Reshaping a minibinder interface on a DnaA C-terminal domain protein

The starting design is a 71-residue minibinder that rests two helices and their connecting loop against a chromosomal replication initiator DnaA C-terminal domain-containing protein from Bacteroidota. All complexes here are computed models, and every outcome is a prediction rather than a measurement.

Target sequence: MNATIIEIVEKNVCDRYGVKPAMIKQRTRMNVYLIPRQITTTIIDELVKADRTKLMKRYDLDRTSFYNNRRSVNNMRETNIAFAAIYNELKRRSIVDIKANGFSDVLISETA

Starting binder sequence: DLDGLMQEAFSLLQQIMAIAPEKDKKRVKAAVGEALKIDDKEDKGGDEKAVEKEYRAAIKKLKAFLKELQQ

Predicted complex (target, then binder):
Amino acid sequence: MNATIIEIVEKNVCDRYGVKPAMIKQRTRMNVYLIPRQITTTIIDELVKADRTKLMKRYDLDRTSFYNNRRSVNNMRETNIAFAAIYNELKRRSIVDIKANGFSDVLISETA
Amino acid sequence: DLDGLMQEAFSLLQQIMAIAPEKDKKRVKAAVGEALKIDDKEDKGGDEKAVEKEYRAAIKKLKAFLKELQQ
Repeated sequence: MNATIIEIVEKNVCDRYGVKPAMIKQRTRMNVYLIPRQITTTIIDELVKADRTKLMKRYDLDRTSFYNNRRSVNNMRETNIAFAAIYNELKRRSIVDIKANGFSDVLISETA
Repeated sequence: DLDGLMQEAFSLLQQIMAIAPEKDKKRVKAAVGEALKIDDKEDKGGDEKAVEKEYRAAIKKLKAFLKELQQ
């Protein structure tokens, strides 16, 4: 998995919420990092179907937690218009930035 | 109960973060920063009653903000 692509998505999400990327890579009792962490891992998984093991290791998630986070994000996108708009804008910005950095060829076809 | 107040404040923040549009980005970031600052005081052994008072004030602001977003 391309570390630069992960960092682009991570930065876009963290800048939106005013949280540090280092904090969403840690297990924490603070729910303030939960939404940014869940959105970040779900967008990356949607845009680049690369090595999920490396993604899970970066964010200190076991397999069950990773898929539960993705399911939670997708459920909120389907049931909450406001959340869907937030998610789609962050994804859109991330695609623009990934292309601007020359990584268009690693994006999954449905996002091209 | 300090743990209960902390849980309430961050639960309200999570709800705000799930729905707050881009135009409210600065308010969201300010609310996140305030809650993290109070948590840092607790970690450094700050007076428990003072920290509880700060969380109660923050919770009142967070409840008002969330109510505005839900309208």

On the binder's first helix, Phe10, Gln14 and Met17 cover a largely nonpolar target surface that includes Tyr17, Met30, Val32, Ile35 and Pro36. Glu22, in the binder's loop, forms salt bridges with target Arg16 and Arg93, and the second helix runs from target Arg16 across to Met30. Each mutant is compared with the parent, meaning the best design so far.

The first mutation is Asp39 to Tyr, on the binder's second helix, where the aspartate lies against target Met30. The mutant ranks higher and becomes the parent. Tyrosine keeps that contact, and its ring probably suits the nonpolar methionine better than a carboxylate does. Elsewhere, binder Asp3 gains a salt bridge to target Arg29, while binder Lys25 comes near the like charge of target Arg93.

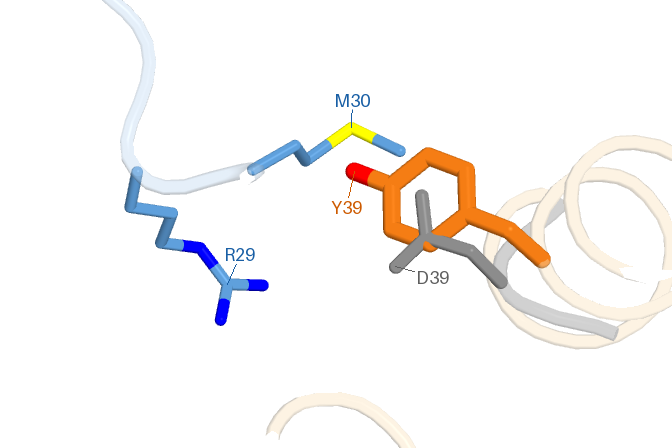
Asp39 to Tyr beside target Arg29 and Met30, with the old side chain in gray, the new one in orange and target residues in blue. In every panel, a dashed line is a polar contact in that particular model; the description keeps to bonds found in a majority of the models.

Binder Leu36, a turn earlier, only grazes target Met30, Val32 and Tyr33. Changing it to Phe is strongly disfavored by the calculation. The mutant has no reliable placement on the target, perhaps because the rigid ring needs more room than this site offers.

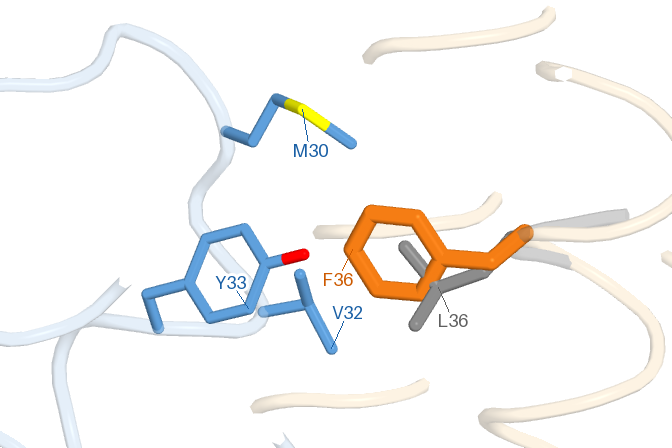
Leu36 to Phe, overlaid on the parent's pose, with target Met30, Val32 and Tyr33.

Binder Tyr39 to Met replaces the ring against target Met30 with a flexible chain. This mutant ranks far lower, and its binding mode is uncertain. Nonpolar character alone seems insufficient here, and the broad face of tyrosine may be what counts.

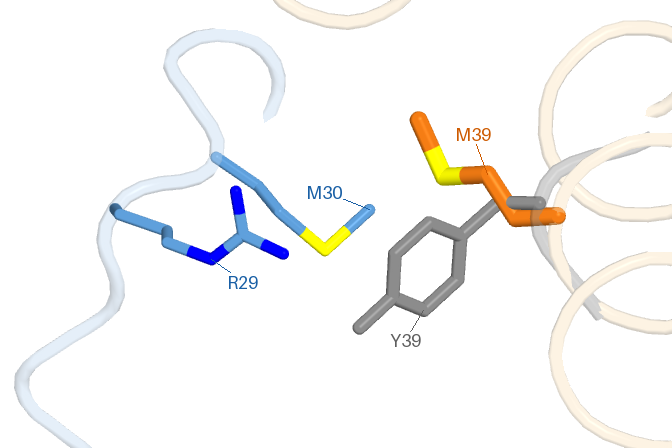
Tyr39 to Met, overlaid on the parent's pose, with target Arg29 and Met30.

The next mutant combines Ala18 to Ile, on the binder's first helix, with Ala20 to Met, in its loop. Ala18 just reaches target Ile35, Ala82, Phe83 and Ile86, while the backbone of Ala20 hydrogen-bonds to target Arg16. The pair ranks much lower. Yet Ile18 settles against target Ile35, Met76 and Phe83, and Met20 keeps the hydrogen bond and adds target Tyr17. Binder Lys29 loses its contacts with target Asp15 and Tyr17, which may matter, but neither mutation can be singled out.

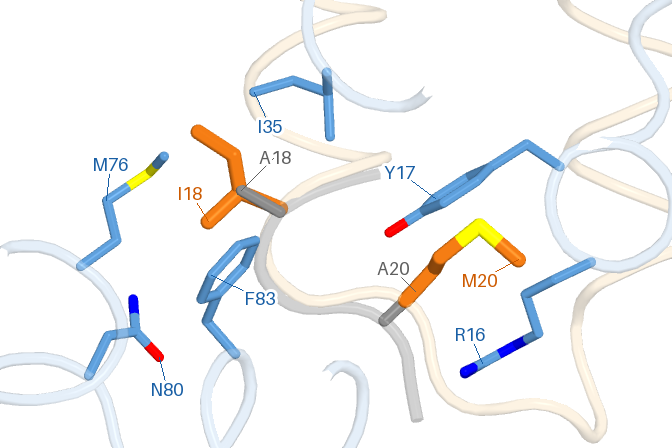
Ala18 to Ile and Ala20 to Met, with target Arg16, Tyr17, Ile35, Met76 and Phe83.

Binder Gln14, which lies against target Asn31 and Ile35 from the first helix, changes to His, while Ala20, the backbone partner of target Arg16, changes to Tyr. The calculation strongly disfavors the combination and yields no dependable complex. Either new ring could be hard to accommodate.

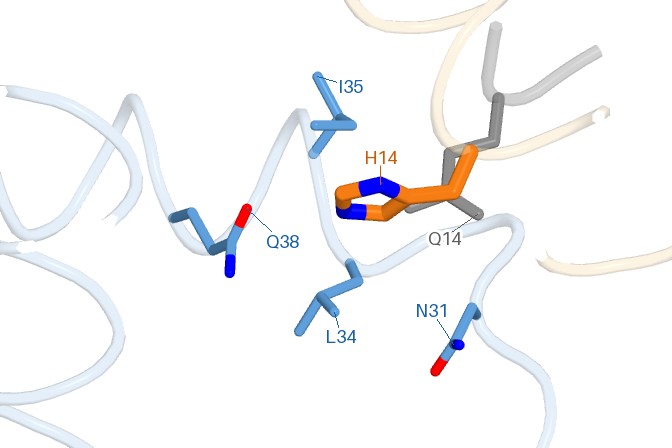
Gln14 to His, with target Asn31, Leu34, Ile35 and Gln38.

Ser11 to Thr alters a residue on the binder's first helix that has no steady target contact. The ranking is about the same, so the parent stays. Threonine hydrogen-bonds to target Asn31, but binder Asp3 loses its salt bridge. An exposed hydrogen bond may add little, since water can serve as a partner too.

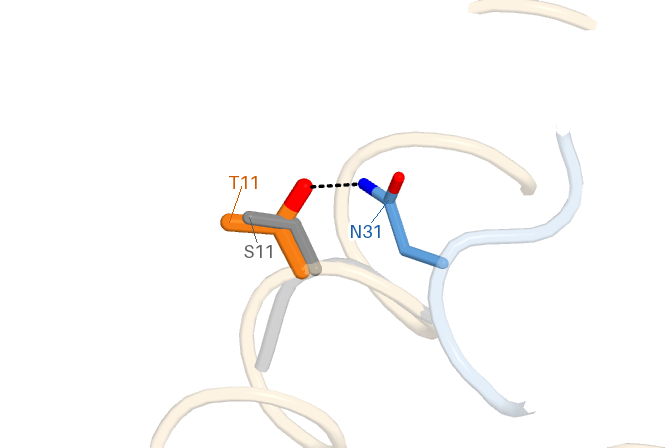
Ser11 to Thr, with target Asn31.

Binder Met17 sits among target Tyr17, Val32, Ile35 and Pro36, and its backbone hydrogen-bonds to that tyrosine. With Ile in its place, the design ranks far lower and cannot be positioned with confidence. A shorter side chain that branches next to the backbone probably fits this hollow poorly.

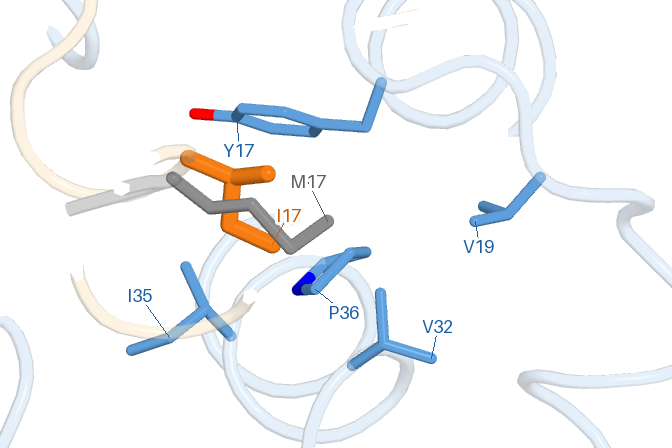
Met17 to Ile, with target Tyr17, Val19, Val32, Ile35 and Pro36.

Glu22 to Met removes the loop charge that pairs with target Arg16 and Arg93 and also lies near target Glu89. The mutant is heavily disfavored. Methionine touches Arg16 and Glu89 but cannot form salt bridges, whose loss appears to outweigh any relief from repulsion by Glu89.

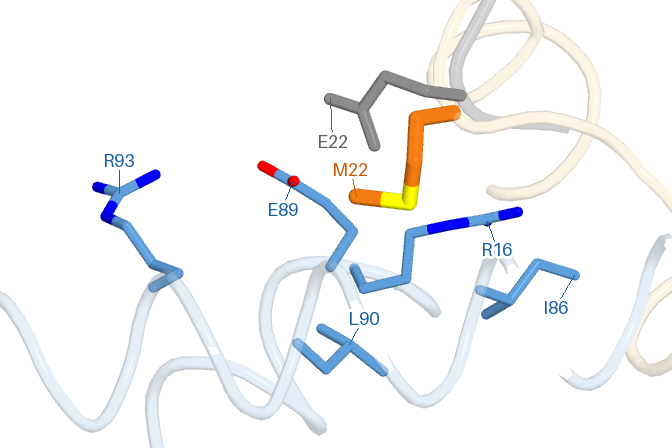
Glu22 to Met, with target Arg16, Glu89 and Arg93.

Binder Leu36, in light contact with target Met30, Val32 and Tyr33, now changes to Ile. The ranking hardly moves, and leucine is kept. Isoleucine sits more firmly against Val32 and Tyr33, although the salt bridges from binder Asp3 to target Arg29 and from binder Glu22 to target Arg93 drop out. The site seems to accept an aliphatic side chain of this size more readily than a ring.

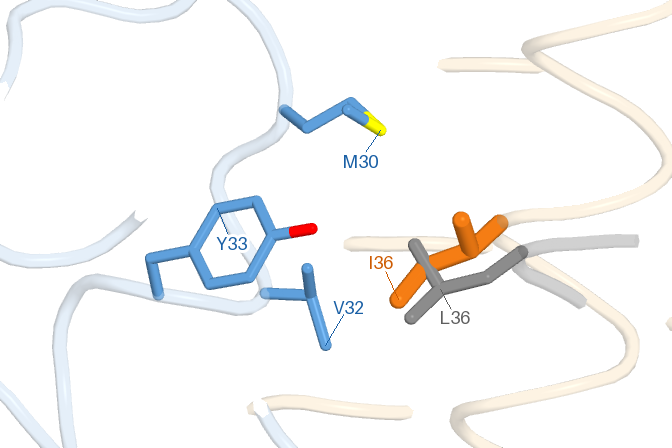
Leu36 to Ile, with target Met30, Val32 and Tyr33.

Leu13 to Gly strips from the binder's first helix a side chain that touches target Val32. This mutant ranks about level with the parent and is not carried forward. The contact disappears, as does that of binder Met17 with Val32, while binder Lys25 and Lys29 find new hydrogen bonds to the target backbone. These may compensate, or Leu13 may simply contribute little.

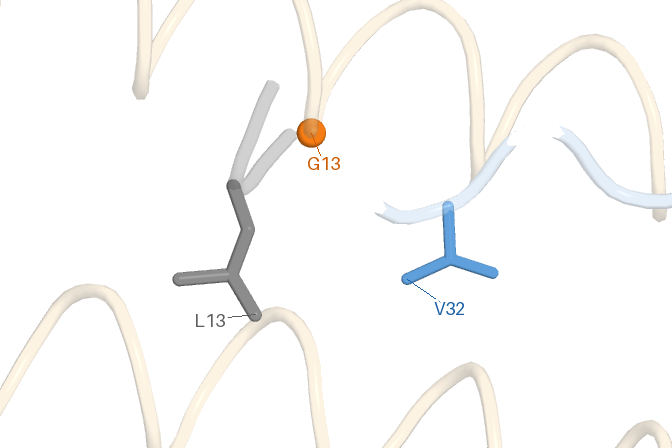
Leu13 to Gly, with target Val32.

Binder Leu13, next to target Val32, changes to Glu together with Lys25 to Ser on the second helix, where the lysine rests against target Arg16 and near Arg93. The calculation puts this mutant far lower, with no trustworthy pose. A charge beside the nonpolar valine could be costly, as could shortening residue 25, and the two effects cannot be separated.

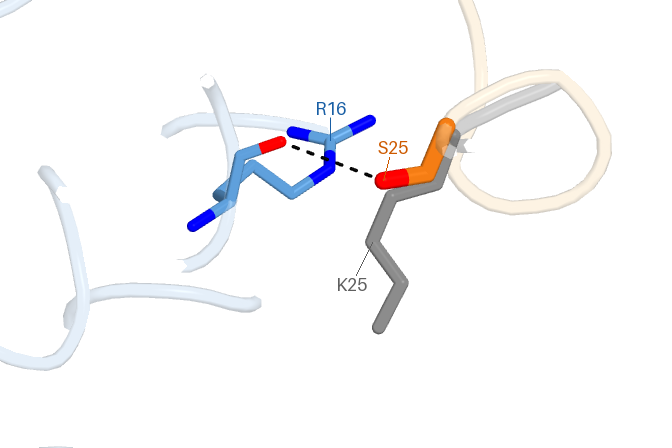
Lys25 to Ser, with target Arg16.

On the binder's second helix, Lys29 hydrogen-bonds to the backbone of target Asp15 and lies along target Tyr17 and Gly18. Lys29 to Tyr is strongly disfavored, and the model no longer settles on a clear arrangement. A stiff ring probably cannot imitate a flexible chain whose amino group reaches a backbone carbonyl.

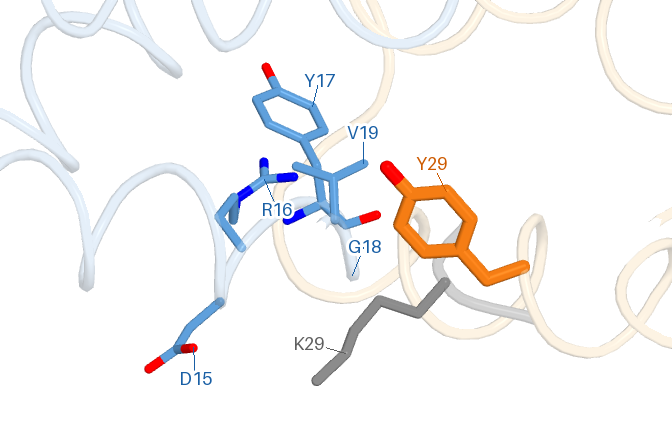
Lys29 to Tyr, overlaid on the parent's pose, with target Asp15, Tyr17 and Gly18.

Another mutant pairs Lys29 to Tyr, at that same contact, with Met17 to Leu, in the hollow formed by target Tyr17, Val32, Ile35 and Pro36. It ranks much lower and also lacks a credible placement. Tyr29 does as much by itself, so this says little about Leu17.

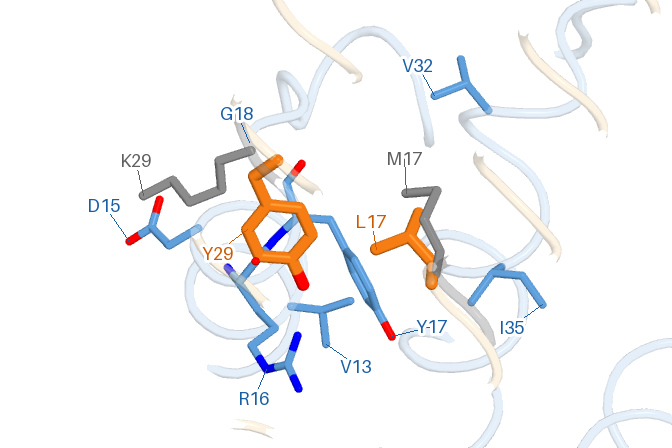
Met17 to Leu and Lys29 to Tyr, overlaid on the parent's pose, with target Asp15, Tyr17, Gly18, Val32 and Ile35.

Phe10 to Tyr adds a hydroxyl to the binder ring that covers target Met30 and Val32. The design falls far down the ranking, and its position on the target becomes uncertain. The hydroxyl may be crowded, or buried without a polar partner.

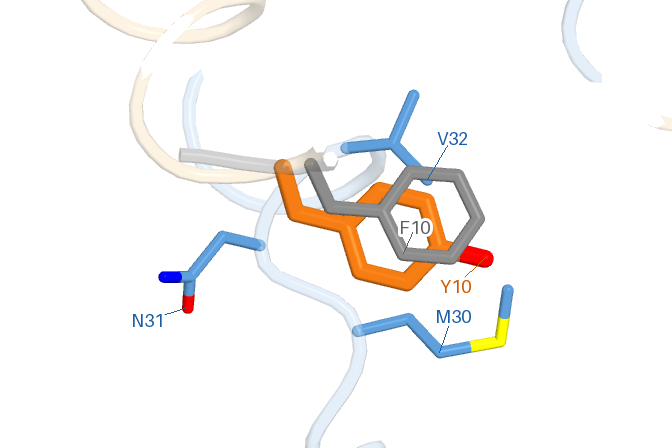
Phe10 to Tyr, overlaid on the parent's pose, with target Met30, Asn31 and Val32.

Ala18 to Leu enlarges the binder side chain that skims target Ile35, Ala82, Phe83 and Ile86. The calculation favors this mutant, which becomes the parent. Leucine nestles against target Ile35, Met76 and Phe83, probably filling nonpolar space that alanine leaves open. Binder Gln14 also gains a hydrogen bond to target Asn31, and Asp3 loses its salt bridge. Ile18 reaches the same residues, so that earlier mutant may suffer from its Met20 or from isoleucine's poorer fit in a helix.

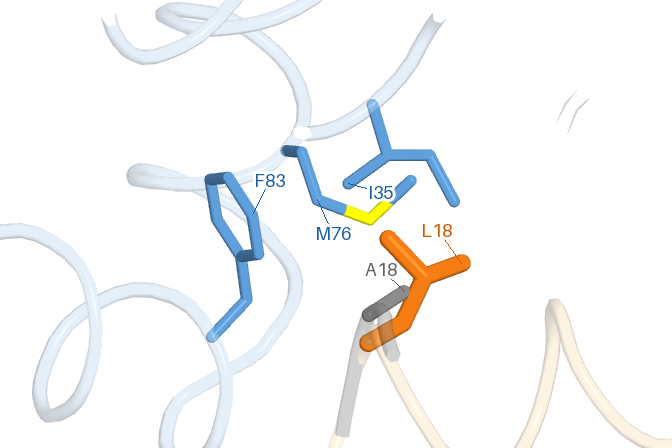
Ala18 to Leu, with target Ile35, Met76 and Phe83.

Binder Met17 to Leu is now made alone, again among target Tyr17, Val32, Ile35 and Pro36. The mutant ranks lower. Leucine keeps the backbone hydrogen bond and most neighbors but no longer reaches Pro36, and binder Lys29 slips off target Tyr17. Together with the isoleucine result, this suggests that the hollow prefers methionine's long, unbranched chain.

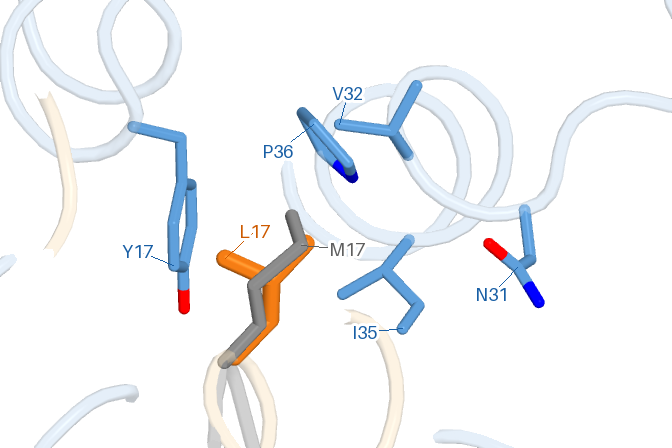
Met17 to Leu, with target Tyr17, Val32, Ile35 and Pro36.

Gln14 to Lys and Lys25 to Val come together. Binder Gln14 hydrogen-bonds to target Asn31 and touches Ile35, while binder Lys25 lies against target Arg16, close to Arg93. This mutant ranks higher and takes over as parent. Lys14 keeps both neighbors without the hydrogen bond, and Val25 stays against Arg16 without a positive charge. Reduced repulsion from the arginines is a plausible reason, though neither mutation is tested alone.

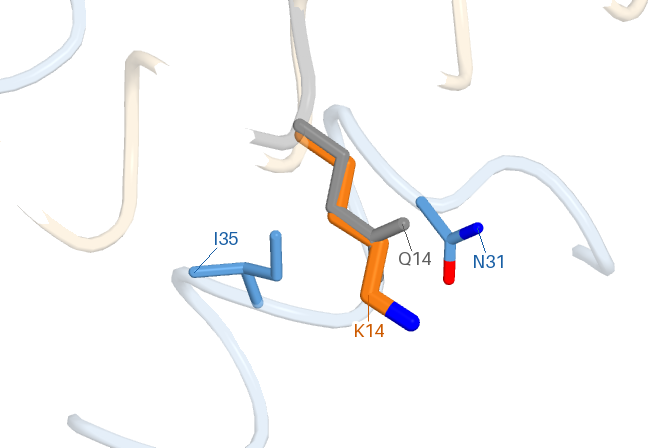
Gln14 to Lys, with target Asn31 and Ile35.

Binder Ile19, which meets target Ala82 from the end of the first helix, changes to Lys, and binder Lys29, which contacts target Asp15, Tyr17 and Gly18, changes to Ser. The result is strongly disfavored. Lys19 only brushes target Asn80, Ala82 and Ile86, while Ser29 loses the hydrogen bond to Asp15 and keeps only faint contact with Tyr17 and Gly18. Either loosening could explain the drop.

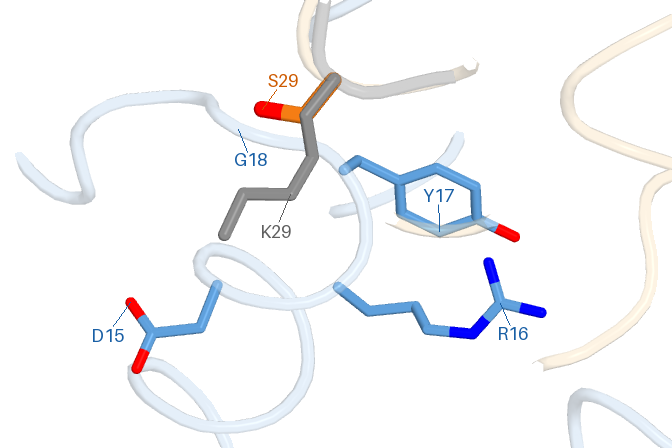
Lys29 to Ser, with target Asp15, Arg16, Tyr17 and Gly18.

Val32 to Phe enlarges the residue on the binder's second helix that faces the target's own Val32. It ranks far lower, with no well-defined complex. The two surfaces probably sit too close here to admit a ring.

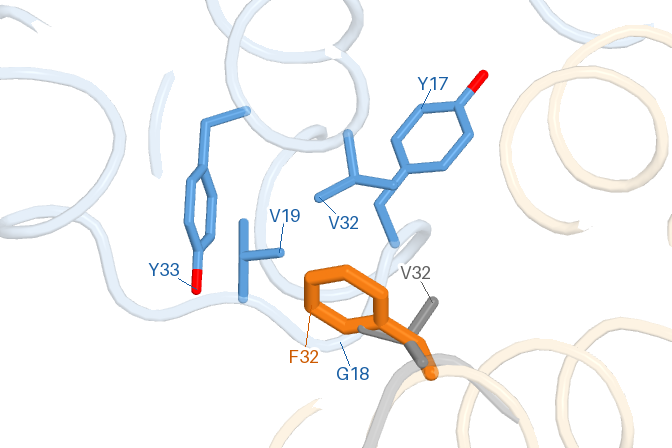
Binder Val32 to Phe, with target Tyr17, Gly18, Val19, Val32 and Tyr33.

The best design overall carries Gln14 to Lys, Ala18 to Leu, Lys25 to Val and Asp39 to Tyr. It ranks far higher than the starting design, and its interface is predicted with confidence.

Final binder sequence: DLDGLMQEAFSLLKQIMLIAPEKDVKRVKAAVGEALKIYDKEDKGGDEKAVEKEYRAAIKKLKAFLKELQQ

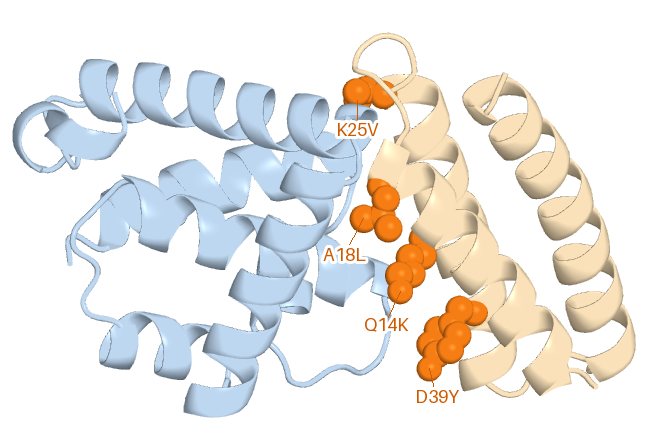
The whole final complex, with the target in pale blue, the binder in pale orange and the side chains that differ from the start as orange spheres.

For this target, the predictions favor a closely fitted nonpolar center. On the binder, that means Phe10 over target Met30 and Val32, Met17 reaching target Pro36, Leu18 against target Ile35, Met76 and Phe83, and Tyr39 beside target Met30. Positions 32 and 36 do best with aliphatic side chains of modest size, while positions 11 and 13 appear less demanding.

Around that center, the predictions favor an acidic binder residue at 22 for target Arg16 and Arg93, and a lysine at 29 that reaches the backbone of target Asp15. Lys14 with Val25 is favored as a pair, and Ile19 and Ala20 are worth keeping, although the evidence for them comes only from double mutants. The changes to avoid are rings at binder positions 29, 32 and 36, a hydroxyl on Phe10, branching at 17, and loss of the ring at 39 or the charge at 22.